# Side-chain swaps in a nanobody against a Catenibacterium protein

The target is the esterase Ig-like N-terminal domain-containing protein from an unclassified Catenibacterium.

Target sequence: MKHRGTQKVVVTGEDFGPAVKKTIIKLNQVIDLIDMNNLKVIEEKNGVLDEITGEEGIIRTEREIINAYISDEYGNKVNTASCYVAIELAISPSVGSPFIFHATTQLNNWCNPYRIYIYIYMVWMLIRILM

Starting nanobody, numbered sequentially along the chain: QVQLVESGGGLVQAGGSLRLSCAASGFTSDDNIMGWYRQAPGKQRELVAAIDDLGITNYADFVKGRFTISRGNAKNTVYLQMNSLSVEDTAVYYCATNEYTDGPGLLTAYWGQGTQVTVSS

Folding the sequences together gives this model.
Amino acid sequence: MKHRGTQKVVVTGEDFGPAVKKTIIKLNQVIDLIDMNNLKVIEEKNGVLDEITGEEGIIRTEREIINAYISDEYGNKVNTASCYVAIELAISPSVGSPFIFHATTQLNNWCNPYRIYIYIYMVWMLIRILM
Amino acid sequence: QVQLVESGGGLVQAGGSLRLSCAASGFTSDDNIMGWYRQAPGKQRELVAAIDDLGITNYADFVKGRFTISRGNAKNTVYLQMNSLSVEDTAVYYCATNEYTDGPGLLTAYWGQGTQVTVSS
Repeated sequence: MKHRGTQKVVVTGEDFGPAVKKTIIKLNQVIDLIDMNNLKVIEEKNGVLDEITGEEGIIRTEREIINAYISDEYGNKVNTASCYVAIELAISPSVGSPFIFHATTQLNNWCNPYRIYIYIYMVWMLIRILM
Repeated sequence: QVQLVESGGGLVQAGGSLRLSCAASGFTSDDNIMGWYRQAPGKQRELVAAIDDLGITNYADFVKGRFTISRGNAKNTVYLQMNSLSVEDTAVYYCATNEYTDGPGLLTAYWGQGTQVTVSS
């Protein structure tokens, strides 16, 4: 099961810990325009489903996209067609962190799993990318 | 390799309902996104709705809650329940998907032949 079109995530250090602030994806074709209204980003991670019982499980959250553009392979905006897209994401203490408190171990640790799904809804293709 | 077969189109009065179905075969992976596009004469093809194997959906703004995309018990079948139809919904509706093919990251799009939906006033 191969998932293509994803190369890099940018993780930044915040007061509340590391956060996924930006993704840089490589498509299998060159495009010259991307509209963030045609994008959806879903974060999927192990979290607390029921705060009363402490039950844990998979939580899916739609990430807020603050910007999206055609980029070079390093995520820098370019004015020409490219196969790279950079997507900048809003972050907060509860969203975007792959390092959280786990009730099962009573420790802060990396989420397992932590996944980013990027959906591209274009007039000629439907794309989901797993990071 | 992937094959898509649409059904459920037809003639319906304004305000009526139709249910479109798309049966897909030939996938090499269960991790698929499928959707419906439409094209009216003289207009560009436009996305109507999409759904993936996780149940994540997307709807075009013009749908406005009237249509619901869903996935059948077999993961390779999708439905489009279309309610409160109007003349503006008249178009050929296409099922579409994509899949990564073997090789250096090629993403291949697949389209059905289309099913006509005609809404009379």

Every structure and outcome here is computed, so each effect on binding is a plausible estimate and not a measurement.

## Trial 1: Asn98→Leu

Provided Asn98→Leu is present, the binder's hold on the target is predicted to loosen sharply. In CDR3, Asn98 rests against target Leu126 and hydrogen-bonds to its backbone. With leucine, no reliable pose emerges. A side chain with no polar group may be a poor neighbour for that backbone. The starting design remains the template, the best design so far and the base for the next trial.

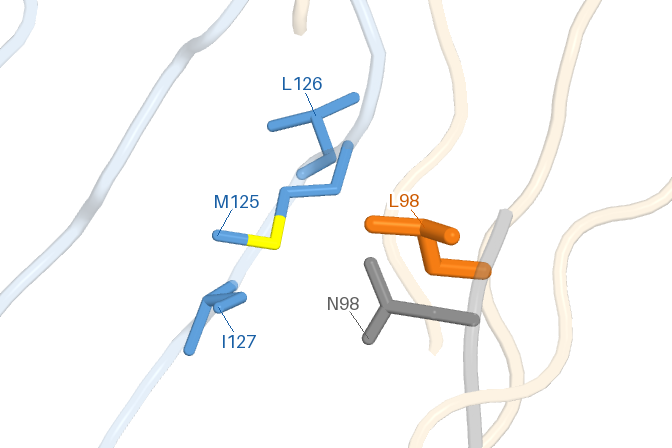
Asn98→Leu beside target Met125, Leu126 and Ile127, with the old side chain gray, the new one orange and target residues blue. Here and below, any dashes link polar atoms that lie close in one sampled model; a bond that most other predictions lack is treated as absent in the text.

## Trial 2: Asn58→Phe + Asn98→Tyr

The binder is altered by Asn58→Phe + Asn98→Tyr, and its predicted grip tightens. In CDR2, Phe58 keeps the contact with target Tyr121, where one aromatic ring plausibly suits another. Tyr98 still lies against target Leu126 but gives up the backbone hydrogen bond. Binder Pro104 also gains a contact with target His3 and a backbone hydrogen bond with target Asn28. Neither swap can be credited alone, and both enter the template.

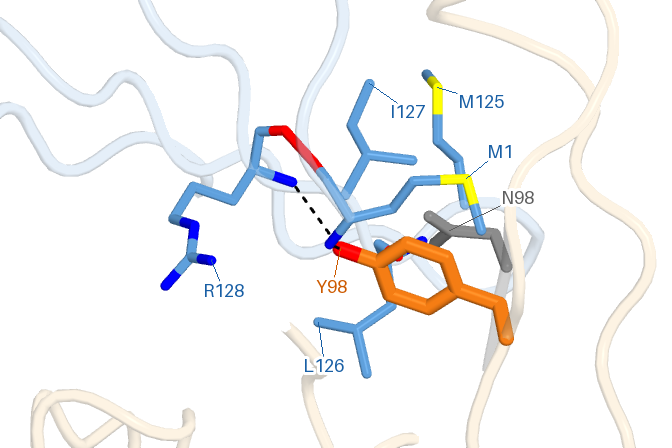
Asn98→Tyr with target Met1 and the stretch from Met125 to Arg128.

## Trial 3: Asp52→Gln

Placed in the template, Asp52→Gln seems highly unfavorable to predicted binding. Asp52 of CDR2 lies against target Tyr119, hydrogen-bonds to it and forms a salt bridge with target Arg128. The glutamine variant cannot be placed with confidence. Glutamine is longer and uncharged, so the missing partner for the arginine is a likely cause. Asp52 stays.

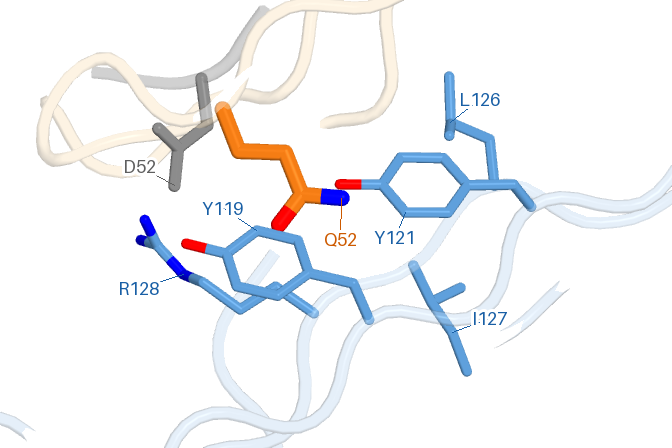
Asp52→Gln, laid onto the earlier design's pose, near target Tyr119, Tyr121 and Arg128.

## Trial 4: Tyr98→His + Thr101→Val

Carrying Tyr98→His + Thr101→Val, the binder is expected to bind about as before. Histidine, another ring with polar atoms, takes over the contact with target Leu126. Binder position 101 stays peripheral, grazing target Asn28 as threonine and target Met1 as valine. Binder Pro104 loses target His3, and binder Leu106 loses a backbone hydrogen bond to target Asn28, at no evident net cost. The template is unchanged.

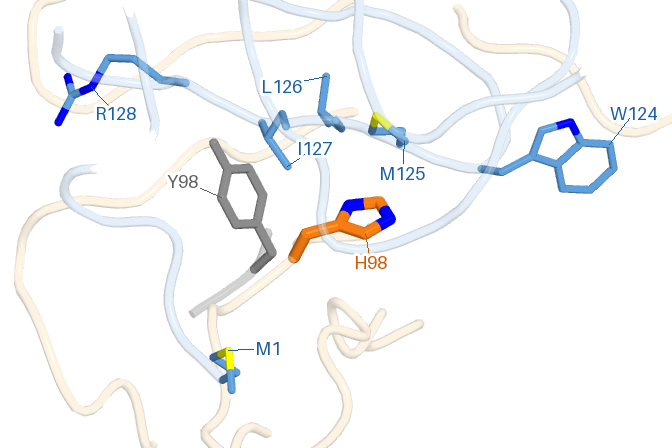
Tyr98→His with target Met1 and the stretch from Trp124 to Arg128.

## Trial 5: Thr57→Glu + Leu107→Tyr

For Thr57→Glu + Leu107→Tyr, the direction of predicted binding is downward. Binder position 57 hydrogen-bonds to target Lys40 through its backbone, and glutamate preserves that bond. Tyr107 keeps leucine's contact with target Ile127 and also reaches target Asn28, but binder Pro104 and Leu106 lose their backbone hydrogen bonds to that asparagine. The bulky ring may be displacing CDR3, although the two swaps cannot be separated. Neither is kept.

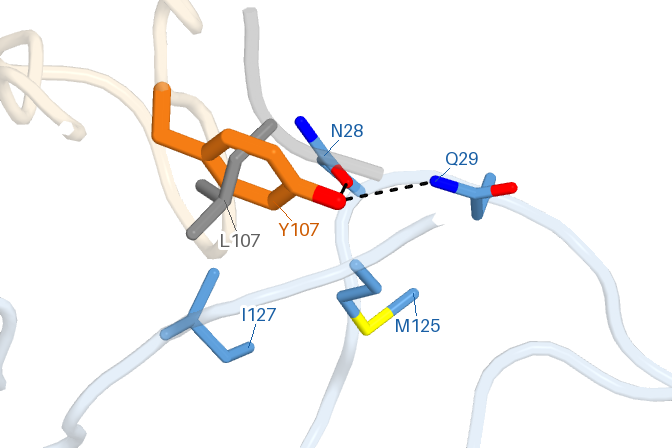
Leu107→Tyr near target Asn28, Gln29, Met125 and Ile127, with the old binder laid onto the new pose.

## Trial 6: Tyr100→Gln

With Tyr100→Gln present, the binder's modelled hold stays about the same. Tyr100 leans on target Met1, whereas glutamine hydrogen-bonds to the backbone of target Arg128. Further along CDR3, Pro104 and Leu106 lose their hydrogen bonds to target Asn28. Gains and losses appear to cancel, and the template keeps Tyr100.

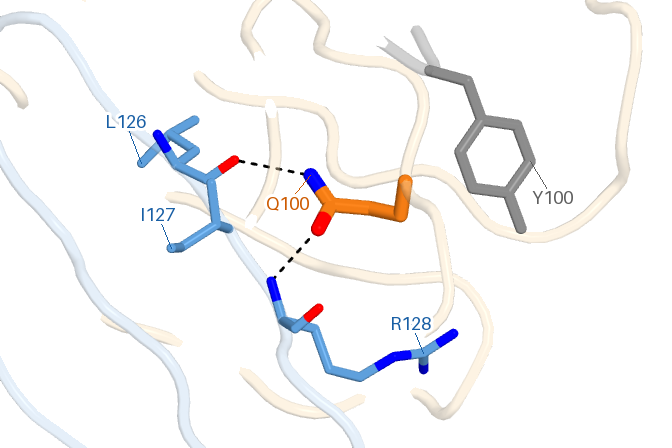
Tyr100→Gln near target Leu126, Ile127 and Arg128, with the old binder laid onto the new pose.

## Trial 7: Ala50→Met + Phe58→Trp

The binder is altered by Ala50→Met + Phe58→Trp, and its computed grip loosens. Ala50 touches target Tyr121 and Leu126, while methionine retains only Tyr121. Trp58 stays on that tyrosine and adds a hydrogen bond to the backbone of target Asn37. Elsewhere, binder Ile33 parts from target Ile127, and binder Leu54 from target Arg60. Enlarging two side chains around the same tyrosine may crowd the interface. Both swaps are dropped.

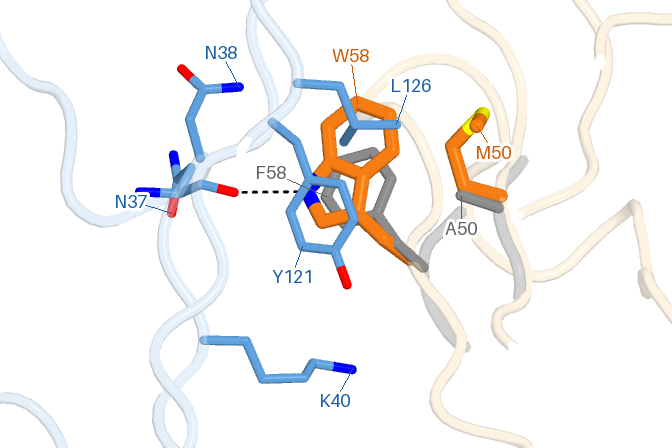
Ala50→Met + Phe58→Trp with target Asn37, Lys40, Tyr121 and Leu126.

## Trial 8: Ile56→Asp

In the template, Ile56→Asp appears strongly unfavorable to modelled binding. Ile56 of CDR2 nestles against target Ile42 and Tyr119, and with aspartate the binder finds no dependable pose. This patch probably needs a well-fitted hydrophobic partner. Aspartate offers less nonpolar surface and a charge that is costly to bury. The template stands.

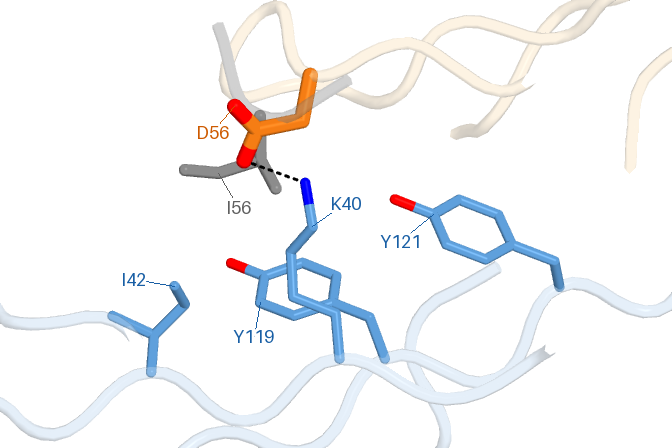
Ile56→Asp among target Lys40, Ile42, Tyr119 and Tyr121.

## Trial 9: Ile56→Tyr

Carrying Ile56→Tyr, the binder is predicted to bind far less readily. Again no trustworthy pose replaces the one with isoleucine against target Ile42 and Tyr119. Tyrosine has ample nonpolar surface, so the two trials together suggest that size and shape matter alongside hydrophobicity. Ile56 is retained.

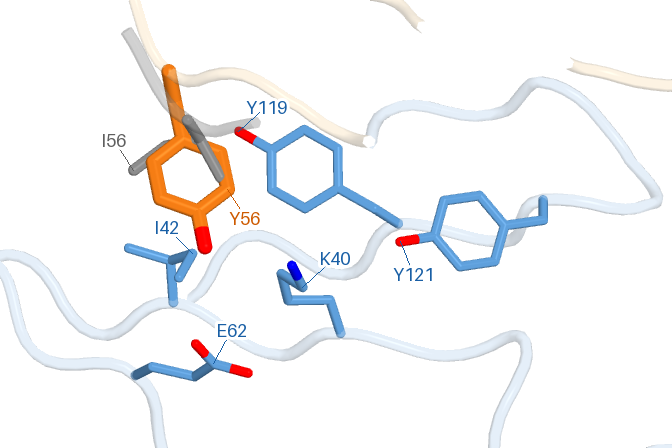
Ile56→Tyr among target Lys40, Ile42, Glu62, Tyr119 and Tyr121.

## Trial 10: Tyr98→Gln + Gly105→Gln

With Tyr98→Gln + Gly105→Gln, predicted binding moves upward. Where Tyr98 simply rests on target Leu126, Gln98 also hydrogen-bonds to its backbone and reaches target Met125. Gln105 makes the same backbone hydrogen bond to target Asn28 as glycine, while binder Pro104 and Leu106 lose theirs. The visible gain is at position 98, but that does not establish which swap is responsible. Both join the template.

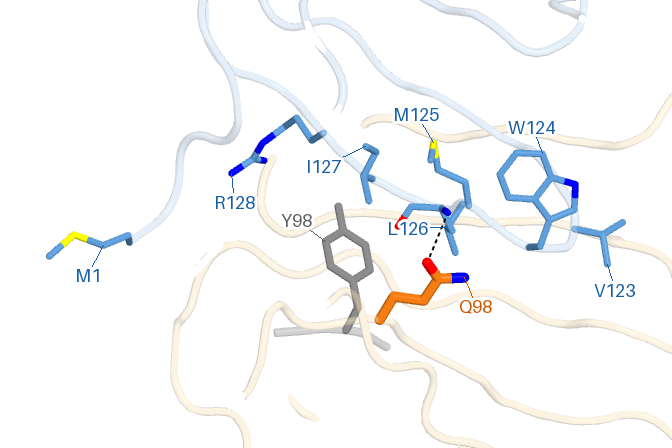
Tyr98→Gln with target Met1 and the stretch from Val123 to Arg128.

## Trial 11: Leu54→Asp + Gln98→Asn

Provided Leu54→Asp + Gln98→Asn is present, the binder's hold is expected to loosen greatly. Leu54 of CDR2 lies against target Arg60, Tyr117 and Arg128. Aspartate trades that packing for salt bridges to both arginines. Asn98 keeps the backbone hydrogen bond to target Leu126 but no longer reaches Met125. This trial alone cannot divide the cost between the swaps, and the template takes neither.

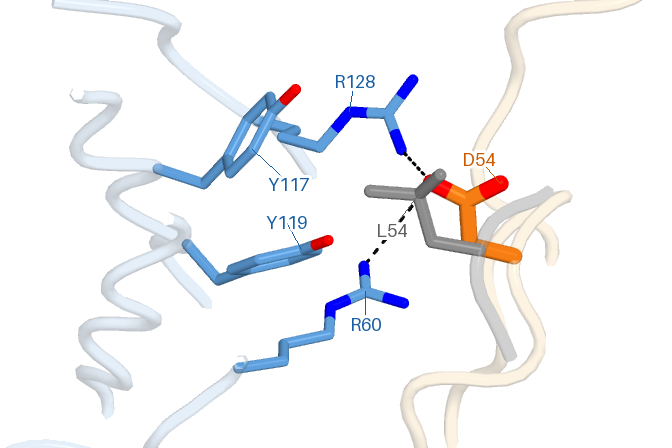
Leu54→Asp facing target Arg60, Tyr117, Tyr119 and Arg128.

## Trial 12: Gln98→Asn

The binder is altered by Gln98→Asn alone, and its predicted grip is kept much as it was. The shorter amide still hydrogen-bonds to the backbone of target Leu126. It gives up packing against target Met125 and Leu126, while binder Tyr100 picks up target Ile127. The template keeps Gln98.

This points to Leu54→Asp as the damaging swap in trial 11. Arginine has a hydrocarbon stem and a flat face as well as a charge. Covering such surfaces and the nearby tyrosine is presumably worth more here than salt bridges, which must compete with water.

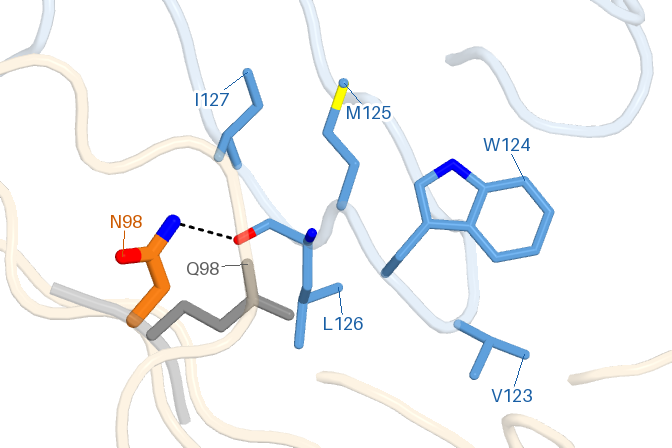
Gln98→Asn beside the target stretch from Val123 to Ile127.

## Trial 13: Asp52→Asn

It seems that Asp52→Asn, placed in the template, is very unfavorable to computed binding. Asparagine nearly matches aspartate in shape and could in principle still hydrogen-bond to target Tyr119, yet no credible pose results. Since both neutral amides fare badly, the negative charge facing target Arg128 is probably the essential feature. Asp52 stays.

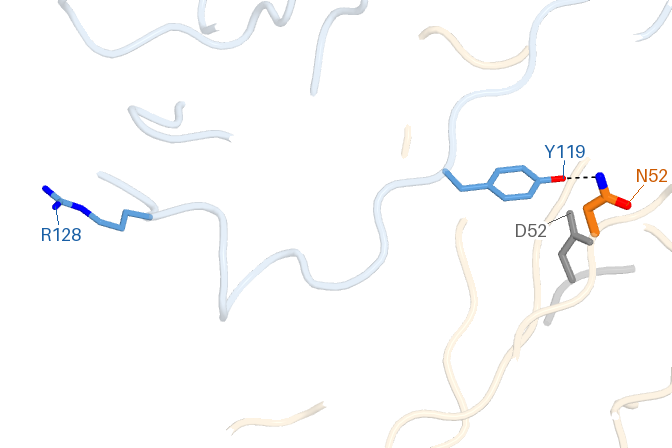
Asp52→Asn with target Tyr119 and Arg128.

## Trial 14: Asp31→Glu

Bearing Asp31→Glu, the binder is modelled to bind much as before. In CDR1, Asp31 touches target Lys2 and forms a salt bridge with target Arg128. The longer glutamate pairs with Lys2 instead, so one salt bridge apparently stands in for another. The swap is not carried forward.

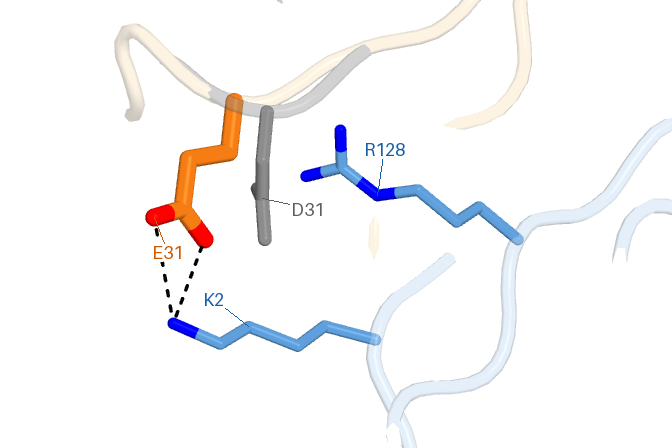
Asp31→Glu with target Lys2 and Arg128.

## Trial 15: Ile33→Ala + Ile56→Glu

For Ile33→Ala + Ile56→Glu, the predicted direction is steeply downward. Ile33 of CDR1 fits against target Tyr119, Leu126, Ile127 and Arg128, while binder Ile56 covers target Ile42 and Tyr119. The variant has no convincing pose. Alanine removes most of one hydrophobic side chain and glutamate puts a charge in place of the other, so either could be to blame. Both isoleucines remain.

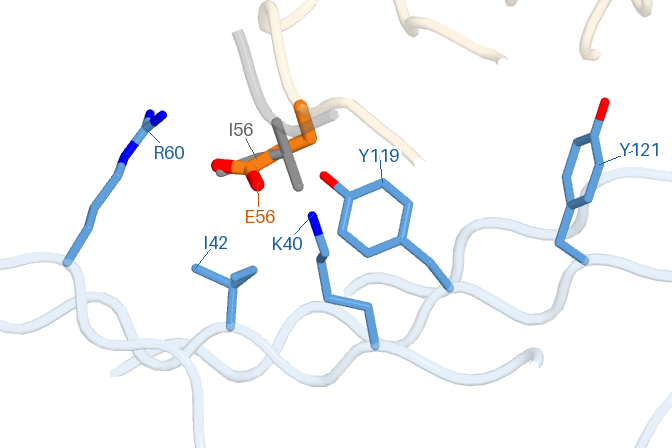
Ile56→Glu among target Lys40, Ile42, Arg60, Tyr119 and Tyr121.

## Trial 16: Ile33→Leu + Leu106→Tyr

With Ile33→Leu + Leu106→Tyr present, the binder's computed hold loosens severely. Leu33 merely brushes target Tyr119, forfeiting isoleucine's broad contact. Binder position 106 goes from grazing target Asn28 to having no consistent contact. The larger structural loss is at position 33, hinting that the branch point of the side chain matters, though a cost from Tyr106 cannot be excluded. The template is unchanged.

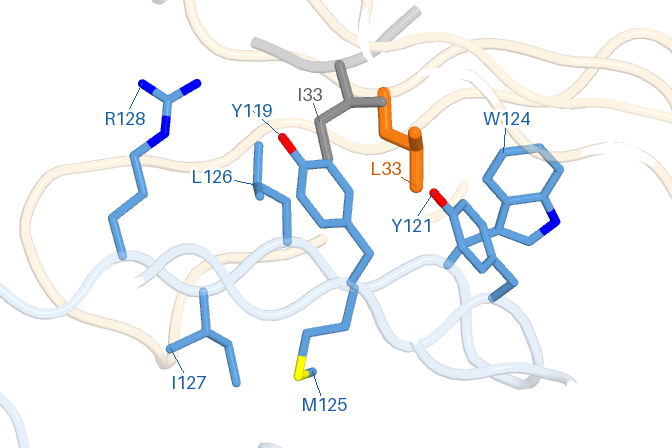
Ile33→Leu with target Tyr119, Tyr121 and the stretch from Trp124 to Arg128.

## Trial 17: Leu106→Gly

The binder is altered by Leu106→Gly, and its predicted grip is thereby tightened. Leucine and glycine alike only skim target Asn28, and the new contact lies elsewhere, between framework Tyr37 and target Leu126. The local contacts do not explain the gain, though glycine's flexibility may let CDR3 settle more comfortably. Gly106 enters the template.

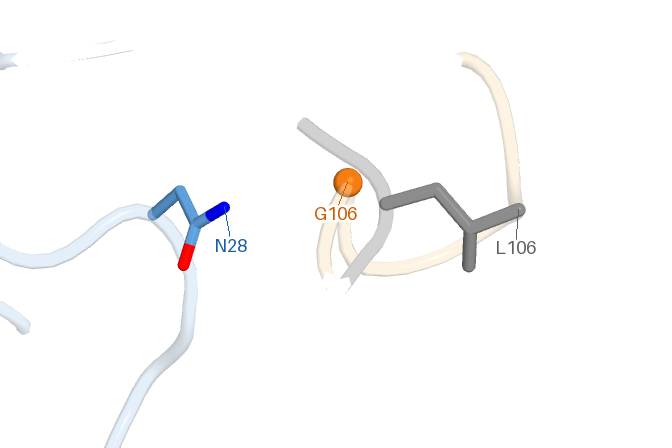
Leu106→Gly near target Asn28.

## Trial 18: Leu54→Phe + Ile56→Asp

Placed in the template, Leu54→Phe + Ile56→Asp seems deeply unfavorable to predicted binding. The original pair covers target Arg60, Tyr117, Arg128, Ile42 and Tyr119, whereas the variant cannot be reliably positioned. Ile56→Asp is damaging by itself in trial 8 and could account for this, so we learn little about Phe54. Neither swap is kept.

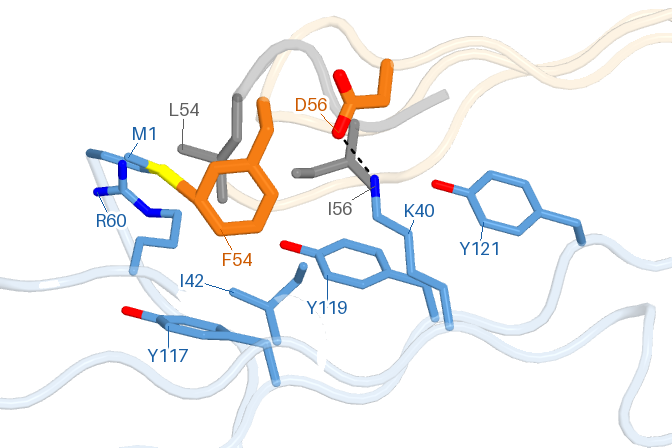
Leu54→Phe + Ile56→Asp with target Ile42, Arg60, Tyr117 and Tyr119.

## The resulting design

The best design overall is the template from trial 17, carrying Asn58→Phe + Asn98→Gln + Gly105→Gln + Leu106→Gly. It is predicted to bind far better than the start, and its interface is modelled with confidence.

Final sequence: QVQLVESGGGLVQAGGSLRLSCAASGFTSDDNIMGWYRQAPGKQRELVAAIDDLGITFYADFVKGRFTISRGNAKNTVYLQMNSLSVEDTAVYYCATQEYTDGPQGLTAYWGQGTQVTVSS

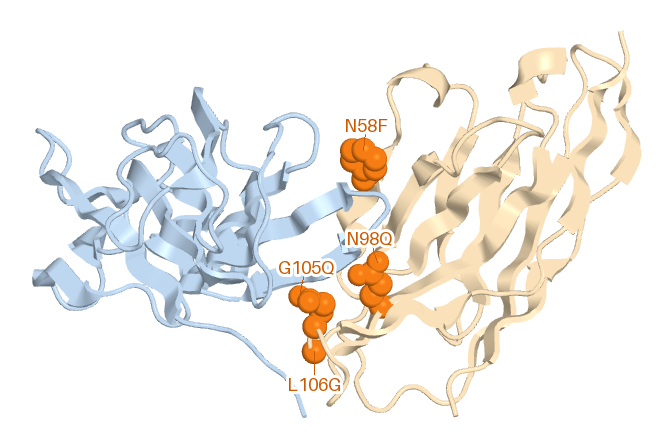
The whole final complex, with the target pale blue, the binder pale orange and the side chains that differ from the start as orange spheres.

## What this target wants from a binder

The predictions favor closely fitted hydrophobic side chains over the target's strands. Binder Ile33 and Ile56 both meet target Tyr119, and binder Leu54 covers target Arg60, Tyr117 and Arg128. Binder Leu47, Ala50 and Phe58 gather around target Tyr121. Within this packing, the predictions call for aspartate at binder position 52, paired with target Arg128 and hydrogen-bonded to Tyr119.

In CDR3, they favor a side chain with a polar group at position 98, where glutamine and asparagine serve about equally and both bond to the backbone of target Leu126. They also prefer glycine to leucine at 106. Phe58 and Gln105 belong to favorable pairs, but their separate contributions are unknown. Binder positions 31, 100 and 101 tolerate the swaps tried.

The predictions argue against neutralizing Asp52, putting a charge or a large ring at 56, and trading the packing of Leu54 for salt bridges. On the weaker evidence of paired swaps, they also discourage shrinking or reshaping Ile33, enlarging 50 and 58 together, and combining Glu57 with Tyr107. At position 98, leucine is the side chain to avoid.